Design review of an antibody Fv against an Xre/MbcA/ParS-like antitoxin

The target is an antitoxin Xre/MbcA/ParS-like toxin-binding domain-containing protein from Roseobacteraceae, or possibly one domain of it.

Target sequence: MAFMDHPSEEERTATLELIELATPWAGGSEAEAIAWFTSQPLPSFGGQTAADLVRDGRAEAVRRYLSRIGVGGFS

The site is mostly helical. One stretch presents R12, E17 and E20 around the nonpolar L16 and I19, a loop supplies G28 and S29, and another helical stretch runs from E30 to S39. The binder is an antibody Fv.

Starting design: VH: QVQLVQSGAEVKKPGSSVKVSCKASGYDFELYSISWVRQAPGQGLEYLGYIIIILDITNYNDKFKGRVTITADKSTSTAYMELSSLRSEDTAVYYCARLSYGDSPDEEDVWGQGTMVTVSS VL: DVVMTQSPLSLPVTLGQPASISCRSSQSLDYSGVGTYLYWFQQRPGQSPRRLIYKVSNRDSGVPDRFSGSGSGTDFTLKISRVEAEDVGVYYCMQYRLFRLTFGQGTKLEIK

Folding the sequences together gives this model.
């Protein structure tokens, strides 16, 4: 039987928070924020996606990245 | 056109399970979440849970924890909600919905037509 | 979880008169950096719900300008400036947090 990987509760919570934070930056589109999270390589992180960084335990680095590009300041 | 089409009405006995399908078309199914909401006759809307399809992340209303399972099949663009250990209080119309929580006026919410589930002895 | 409380639960209104529906949350819905995730839905008799207002005050496409939303923190209001016959139905506020949703109990708007 194949062993299925499940995200930890920490990874799950971080994922949801980061998608929510990215949504204003993505023009208010949830789908674009999810696409960014899963598929956009980040040059500042060696081409890793936000999802890769969360799996590596580096969700705070992604949060700081979003703050730097101004997403965190949107209300 | 963006559409959610649900499976047909069901009549179930107490203690059994029901699985409602929700087939999506007209958009990139896996990039969105699907939420499930029910409405008992004459009552308000009640949230059951969601799935973010590409990430396979689910969450459930604690009221239904242990009885609700939400899944998706990307190959058929179909989401499913299964409710087990049915009681008469579970008699309701069950909706799937693609809800938008962002700022984009171009992303409308989309609701399925609803599936009536009647639980009777 | 966040509890959403609507008032009134039943709202009979004379055609052409204003209507006002209140929604109160058990905790602030204002999130620094992301906004205020409070939504209003309309359910006409025999139909699926439809979103009217997103993020407190923004009307969805095709929603008449007689509908307006306002509020912040824990207190929110939906107003209809002049009620029309097509406005009959049930109105729900809804909050969102980390993809979890909570609806208010609903306010049934009727023409008296």
């Amino acid at each position: 039987m194949a062993f299925m990987d499940h995200p930890s509760e920490e990874e799950r919570t971080a994922t949801l928070e980061l998608i929510e934070l990215a949504t204003p930056w993505a023009g208010g589109s949830e789908a674009e924020a999810i696409a960014w999270f899963t598929s956009q390589p980040l040059p500042s992180f060696g081409g890793q996606t936000a999802a890769d960084l969360v799996r590596d335990g580096r969700a705070e680095a992604v949060r700081r990245y979003l703050s730097r590009i101004g997403v965190g300041g949107f209300s | 056109q963006v559409q959610l089409v649900q499976s047909g009405a069901e009549v179930k006995k107490p203690g059994s399970s029901v699985k409602v399908s929700c087939k999506a078309s007209g958009y990139d199914f896996e990039l969105y979440s699907i939420s499930w909401v029910r409405q008992a006759p004459g009552q308000g809307l009640e949230y059951l849970g969601y799935i973010i399809i590409i990430l396979d992340i689910t969450n459930y209303n604690d009221k239904f924890k242990g009885r609700v399972t939400i899944t998706a099949d990307k190959s058929t663009s179909t989401a499913y909600m299964e409710l087990s250990s049915l009681r008469s209080e579970d008699t309701a119309v069950y909706y799937c919905a693609r809800l938008s929580y962002g700022d984009s006026p171009d992303e409308e919410d989309v609701w399925g037509q609803g599936t009536m589930v009647t639980v009777s002895s | 979880d966040v509890v959403m409380t609507q008032s009134p639960l039943s709202l009979p209104v004379t055609l052409g008169q204003p209507a006002s529906i209140s929604c109160r949350s058990s905790q602030s819905l204002d999130y620094s950096g992301v906004g205020t995730y409070l939504y209003w839905f309309q359910q006409r008799p025999g139909q699926s719900p439809r979103r009217l207002i997103y993020k407190v005050s923004n009307r969805d496409s095709g929603v008449p300008d007689r509908f307006s939303g306002s509020g912040s923190g824990t207190d929110f209001t939906l107003k209809i400036s002049r009620v029309e016959a097509e406005d009959v139905g049930v109105y729900y506020c809804m909050q969102y947090r980390l993809f979890r949703l909570t609806f208010g109990q609903g306010t049934k708007l009727e023409i008296k």

Binder residues carry H: or L: for the heavy or light chain, and target residues have no prefix. Numbering is sequential along each chain. All structures and effects on binding are computed predictions, presumably reasonable but not measured. Each variant is built on the working design, the best so far, and compared with it.

1. H:G102->N adds a side chain in CDR-H3, where the glycine only grazes target T23 and G28. If the binder takes on this substitution, its engagement with the target is predicted to be impaired. The variant cannot be placed reliably, so contacts offer no explanation. Asparagine may suit the local shape of the loop less well than glycine. The starting design remains the working design.

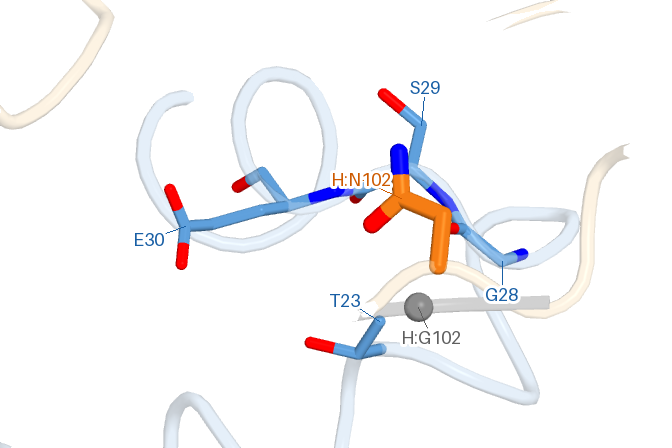
H:G102->N is laid onto the earlier pose near target T23, G28, S29 and E30, with the old side chain gray, the new one orange and target residues blue. Dashes in these pictures mark polar contacts in a single prediction; a bond that most other predictions lack is treated as absent in the text.

2. H:L31->F replaces a CDR-H1 leucine that rests against target A35. Predicted binding is up against the working design. The phenylalanine meets the same alanine, so the gain involves no new partner. A broad ring may cover the small methyl group and the surrounding helix surface more fully than leucine does. The substitution is carried forward.

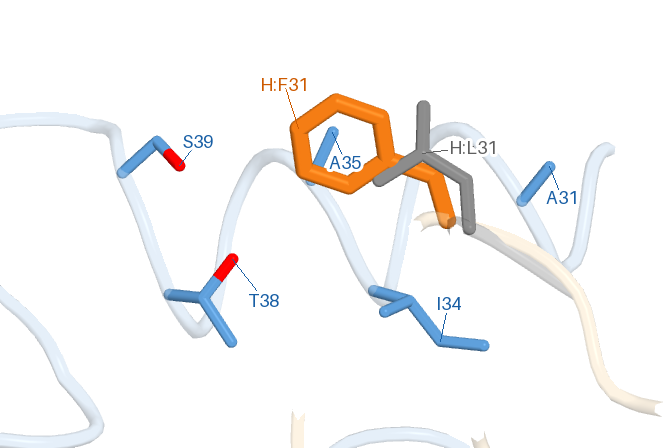
H:L31->F is shown with target A31, I34, A35, T38 and S39.

3. H:N59->F and L:L98->V come together. The CDR-H2 asparagine lies at the edge of target R12, while the CDR-L3 leucine sits against L16, E17 and E20. Applied to the working design, the pair strongly disfavors predicted binding. No dependable pose emerges. Valine may be too short to span the leucine's patch, or phenylalanine may fit poorly beside the arginine, but the effects cannot be separated. Neither is kept.

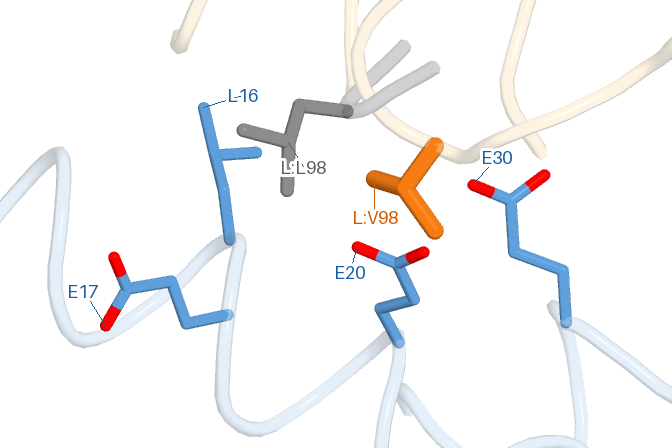
L:L98->V is shown with target L16, E17, E20 and E30.

4. H:G102->T puts a small polar side chain on the glycine that skims target T23 and G28. The takeaway is that predicted binding holds steady. Threonine hydrogen-bonds to the G28 backbone, but H:D103 loses its backbone bond to G28 and H:E107 its bond to S29. The loop appears to trade polar contacts without a net benefit, and glycine stays.

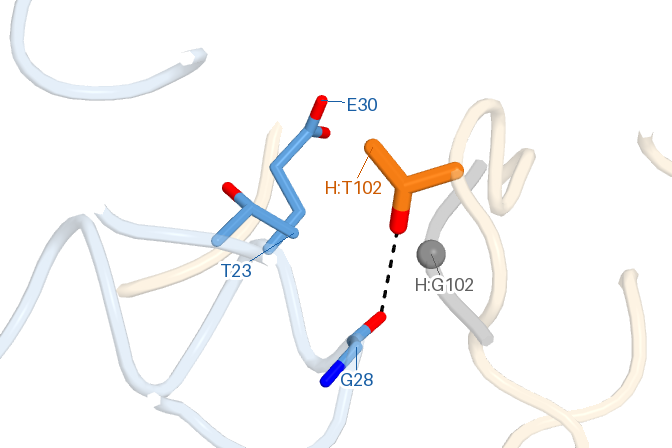
H:G102->T is shown with target T23, G28 and E30.

5. H:N59->D changes the amide in marginal contact with target R12 to a carboxylate of similar size. With this substitution, engagement with the target is expected to be greatly enhanced. The aspartate still only brushes R12 in this model, so direct contact does not account for so large a gain. Attraction between opposite charges, which needs no tight packing, is a plausible reason. The aspartate joins the working design.

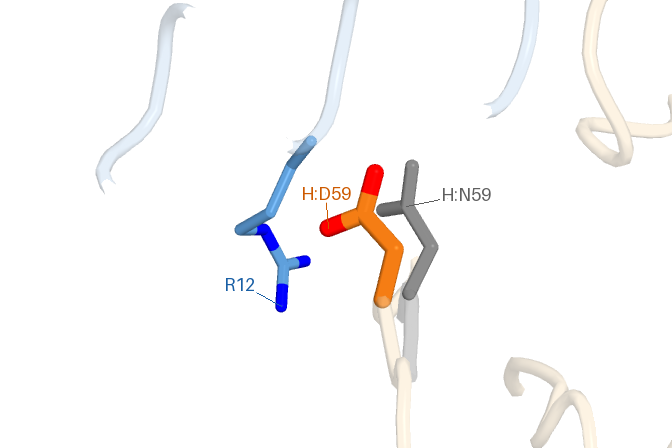
H:N59->D is shown with target R12.

6. H:Y50->H and H:G102->A alter a CDR-H2 tyrosine that just reaches target L16 and a glycine lightly touching T23, G28 and E30. Computed binding is down against the working design. Histidine holds no steady target contact, and alanine grazes G28 and S29. H:S104 loses its hold on those loop residues, although the light chain gains packing against E20, E30 and I34. The loss at the loop may outweigh those gains, but neither substitution can be blamed alone. Both are dropped.

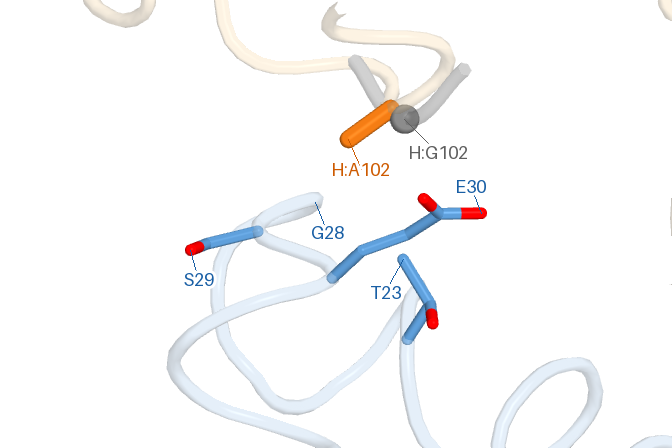
H:G102->A is shown with target T23, G28, S29 and E30.

7. H:Y50->F removes the hydroxyl from the tyrosine at the fringe of target L16. Applied to the working design, it is predicted to be binding-neutral. The ring now settles against L16, while H:I52 gains contact with target I34 and H:L55 with target F3. The added nonpolar packing may only offset whatever the hydroxyl contributes. Tyrosine is retained.

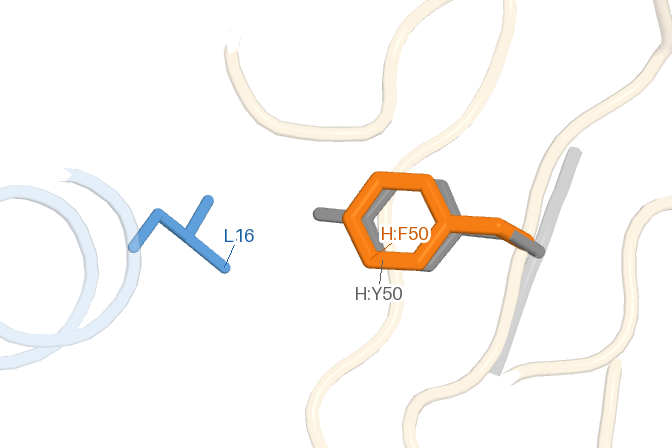
H:Y50->F is shown with target L16.

8. H:F31->Y and H:T58->E change the ring lying on target A35 and a CDR-H2 threonine whose backbone hydrogen-bonds to R12. The upshot is that modelled binding holds steady. Tyrosine still covers A35, and glutamate keeps the backbone bond. This suggests that each preserves the part that matters, the ring in one case and the main chain in the other. Neither is adopted.

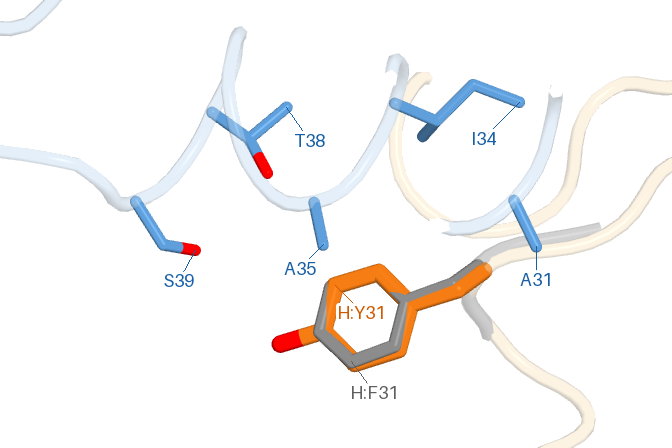
H:F31->Y is shown with target A31, I34, A35, T38 and S39.

9. H:T58->E now stands alone, replacing the threonine that meets target R12 through its backbone. If the binder takes it on, engagement is predicted to be preserved. The backbone bond persists, and the new carboxylate forms no salt bridge, which may be why the charge adds little. Elsewhere, L:V34 gains contact with target L21 and H:S104 loses its backbone bond to G28. Threonine stays.

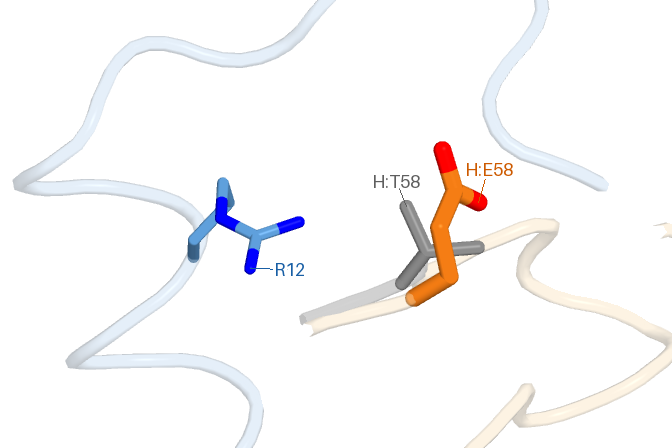
H:T58->E is shown with target R12.

10. L:L98->S puts a small polar residue in place of the leucine spanning target L16, E17 and E20. Predicted binding is sharply down against the working design. The variant has no trustworthy pose from which to read contacts. Serine probably lacks the reach and nonpolar surface to cover this patch. A need for reach would also fit the valine-containing pair in variant 3. Leucine is retained.

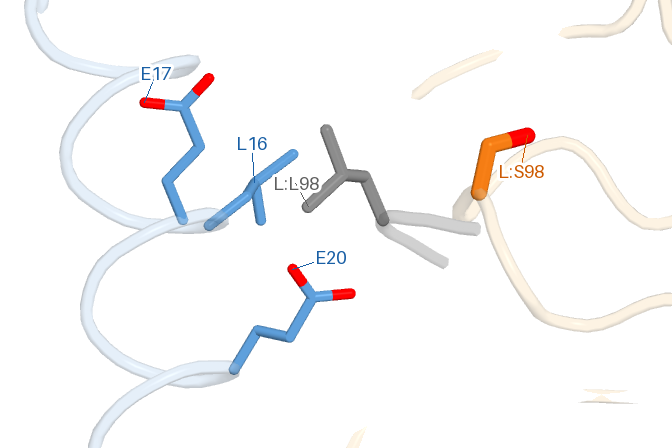
L:L98->S is laid onto the earlier pose beside target L16, E17 and E20.

11. H:I54->W exchanges a CDR-H2 isoleucine resting on target T38 for tryptophan. Applied to the working design, it heavily disfavors computed binding. The binder's placement becomes uncertain, leaving the new contacts unknown. The indole may be too large for a spot where a compact branched side chain meets the helix. The substitution is set aside.

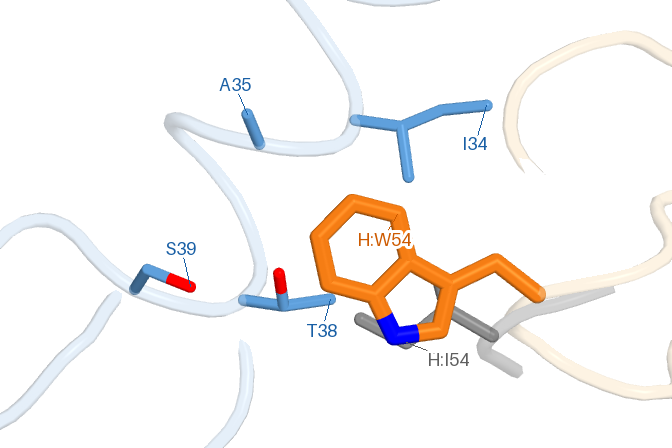
H:I54->W is shown with target I34, A35, T38 and S39.

12. H:I52->N replaces a CDR-H2 isoleucine in light contact with target L16 and I34. The takeaway is that predicted binding deteriorates severely. Asparagine grazes E30 and I34, and the pose shifts. H:F31 moves from A35 to A31, and H:I54 and H:L55 both leave T38. H:S33 gains a hydrogen bond to E30 and H:I57 reaches L16, evidently without compensating. Despite its slight contacts, the isoleucine may support the nonpolar surface that seats this loop. It stays.

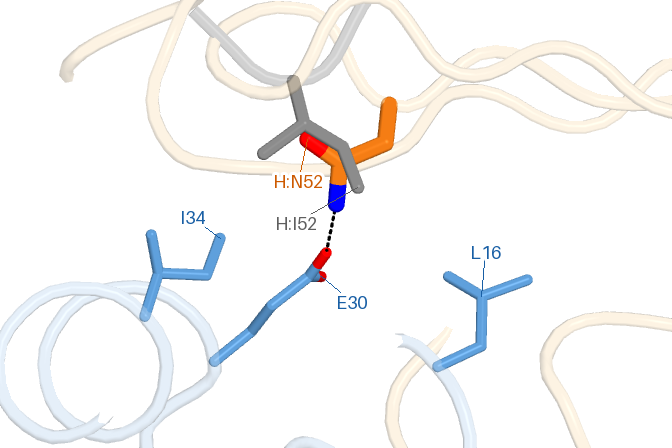
H:I52->N is shown with target L16, E30 and I34.

13. H:F31->L returns the phenylalanine on target A35 to the starting leucine. If the binder takes on this reversal, its engagement is expected to be impaired. Leucine still contacts A35, so the difference probably lies in how fully that surface is covered. This agrees with variant 2, now with H:D59 present. Phenylalanine remains.

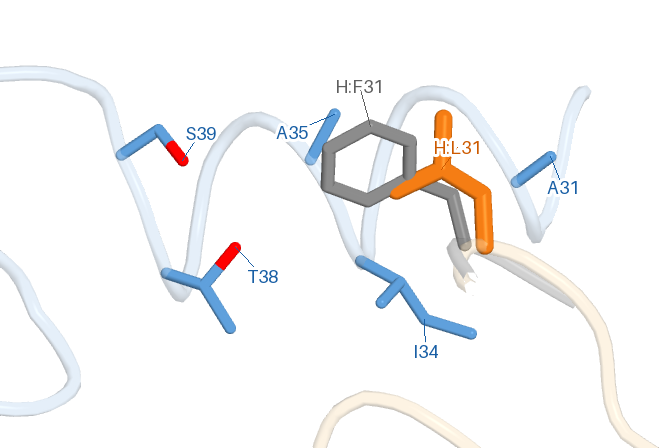
H:F31->L is shown with target A31, I34, A35, T38 and S39.

14. L:F99->W enlarges a CDR-L3 ring that lies against target L16 and I19. Modelled binding is flat against the working design. Tryptophan keeps the same partners. This nonpolar patch appears to accept either aromatic side chain without making use of the larger one, and phenylalanine is kept.

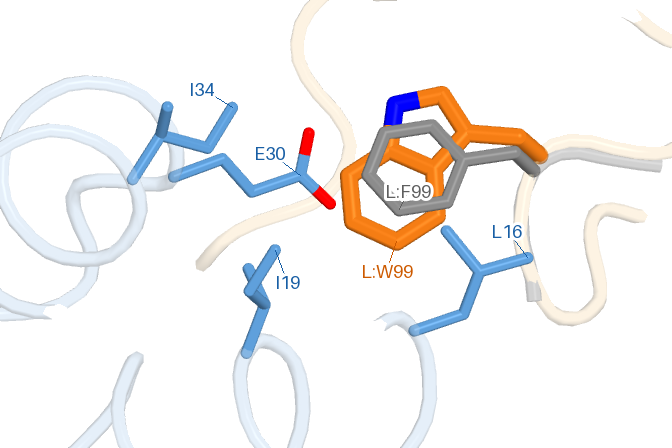
L:F99->W is shown with target L16, I19, E30 and I34.

15. L:V34->I lengthens a CDR-L1 valine that leans on target E20. Applied to the working design, it is binding-neutral in the prediction. Isoleucine reaches target L21 as well as E20, while H:S104 loses its packing against S29. The small gain and loss may cancel. Valine stays.

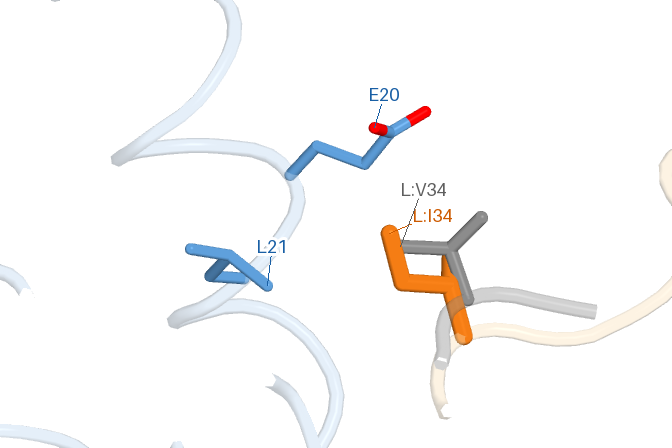
L:V34->I is shown with target E20 and L21.

16. H:D103->Y replaces a CDR-H3 aspartate whose main chain hydrogen-bonds to that of target G28. The upshot is that computed binding holds steady. Tyrosine keeps that bond and lies against P24 and G28, while H:L55 adds packing against target F3 and L:R97 against E20. That such different side chains fare alike suggests this position works mainly through its backbone. Aspartate is retained.

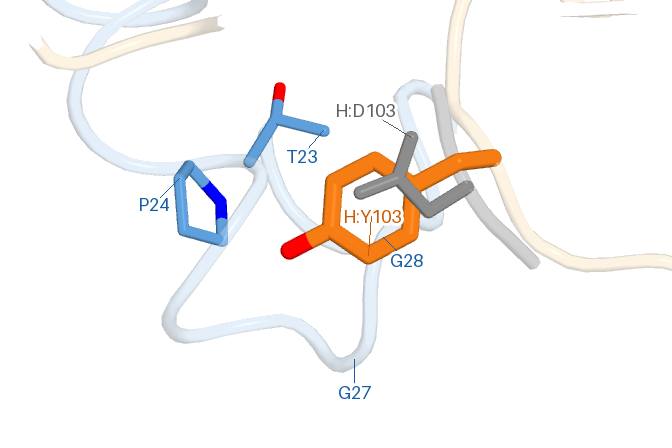
H:D103->Y is shown with target T23, P24, G27 and G28.

17. H:Y101->S and H:D106->K both fall in CDR-H3, where the tyrosine lies against target E30 and the aspartate has no lasting target contact. If the binder takes on both, its engagement is predicted to be enhanced. H:S101 hydrogen-bonds to E30 through its backbone and side chain, while H:K106 still has no steady partner. L:Y37 gains a hydrogen bond to E20, and L:F99 reaches I34. A small hydroxyl donor may suit the E30 carboxylate better than a ring, and the charge reversal may favor this acidic site from a distance. Neither effect is isolated, and both substitutions are carried forward.

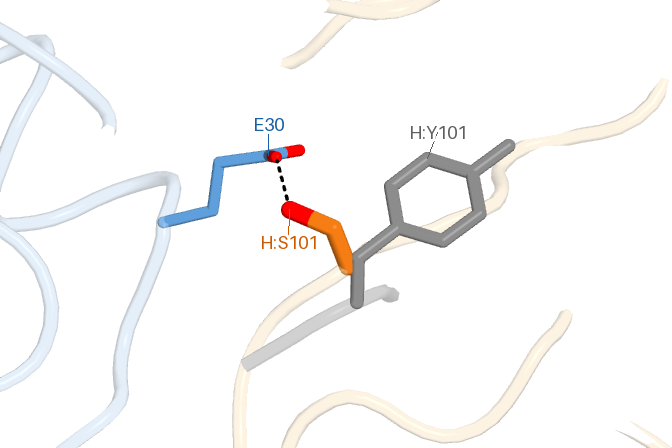
H:Y101->S is shown with target E30.

The best design overall is variant 17, which carries H:L31->F, H:N59->D, H:Y101->S and H:D106->K. It is predicted to bind far better than the start, and its interface is modelled with confidence.

Final design: VH: QVQLVQSGAEVKKPGSSVKVSCKASGYDFEFYSISWVRQAPGQGLEYLGYIIIILDITDYNDKFKGRVTITADKSTSTAYMELSSLRSEDTAVYYCARLSSGDSPKEEDVWGQGTMVTVSS VL: DVVMTQSPLSLPVTLGQPASISCRSSQSLDYSGVGTYLYWFQQRPGQSPRRLIYKVSNRDSGVPDRFSGSGSGTDFTLKISRVEAEDVGVYYCMQYRLFRLTFGQGTKLEIK

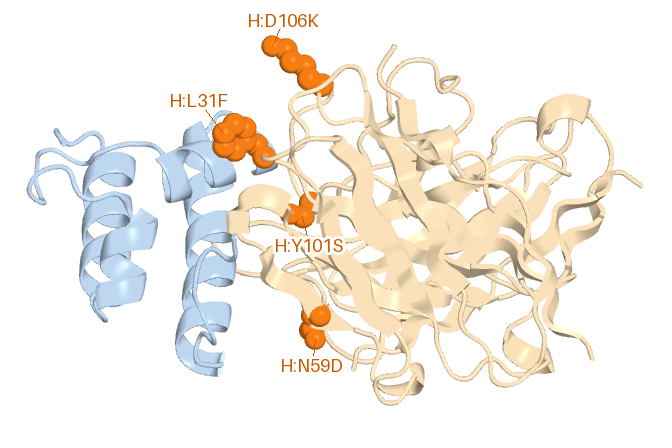
The whole final complex is shown with the target pale blue, the binder pale orange and the side chains that differ from the start as orange spheres.

The predictions favor polar partners matched to the target's charged residues. Aspartate at H:59 gives the clearest single gain and forms a salt bridge with R12 in the final model, where H:Y50 also hydrogen-bonds to that arginine. Placement seems to matter, since glutamate at H:58 adds nothing evident. Target E20 takes a salt bridge from L:R97 and a hydrogen bond from L:Y37. E30 accepts hydrogen bonds from L:Y96 and H:S101, though the serine's benefit is seen only together with H:K106. The loop at G28 and S29 is held by H:E107 and the backbones of H:D103 and H:S104.

On the helices, the predictions favor nonpolar side chains of fitting size: an aromatic ring at H:31 over A35, leucine at L:98 across L16, E17 and E20, phenylalanine or tryptophan at L:99, and isoleucines at H:52 and H:54. They argue against serine at L:98, tryptophan at H:54 and asparagine at H:52 or H:102. Extra packing from H:50, H:103 or L:34 is tolerated but brings no clear predicted gain.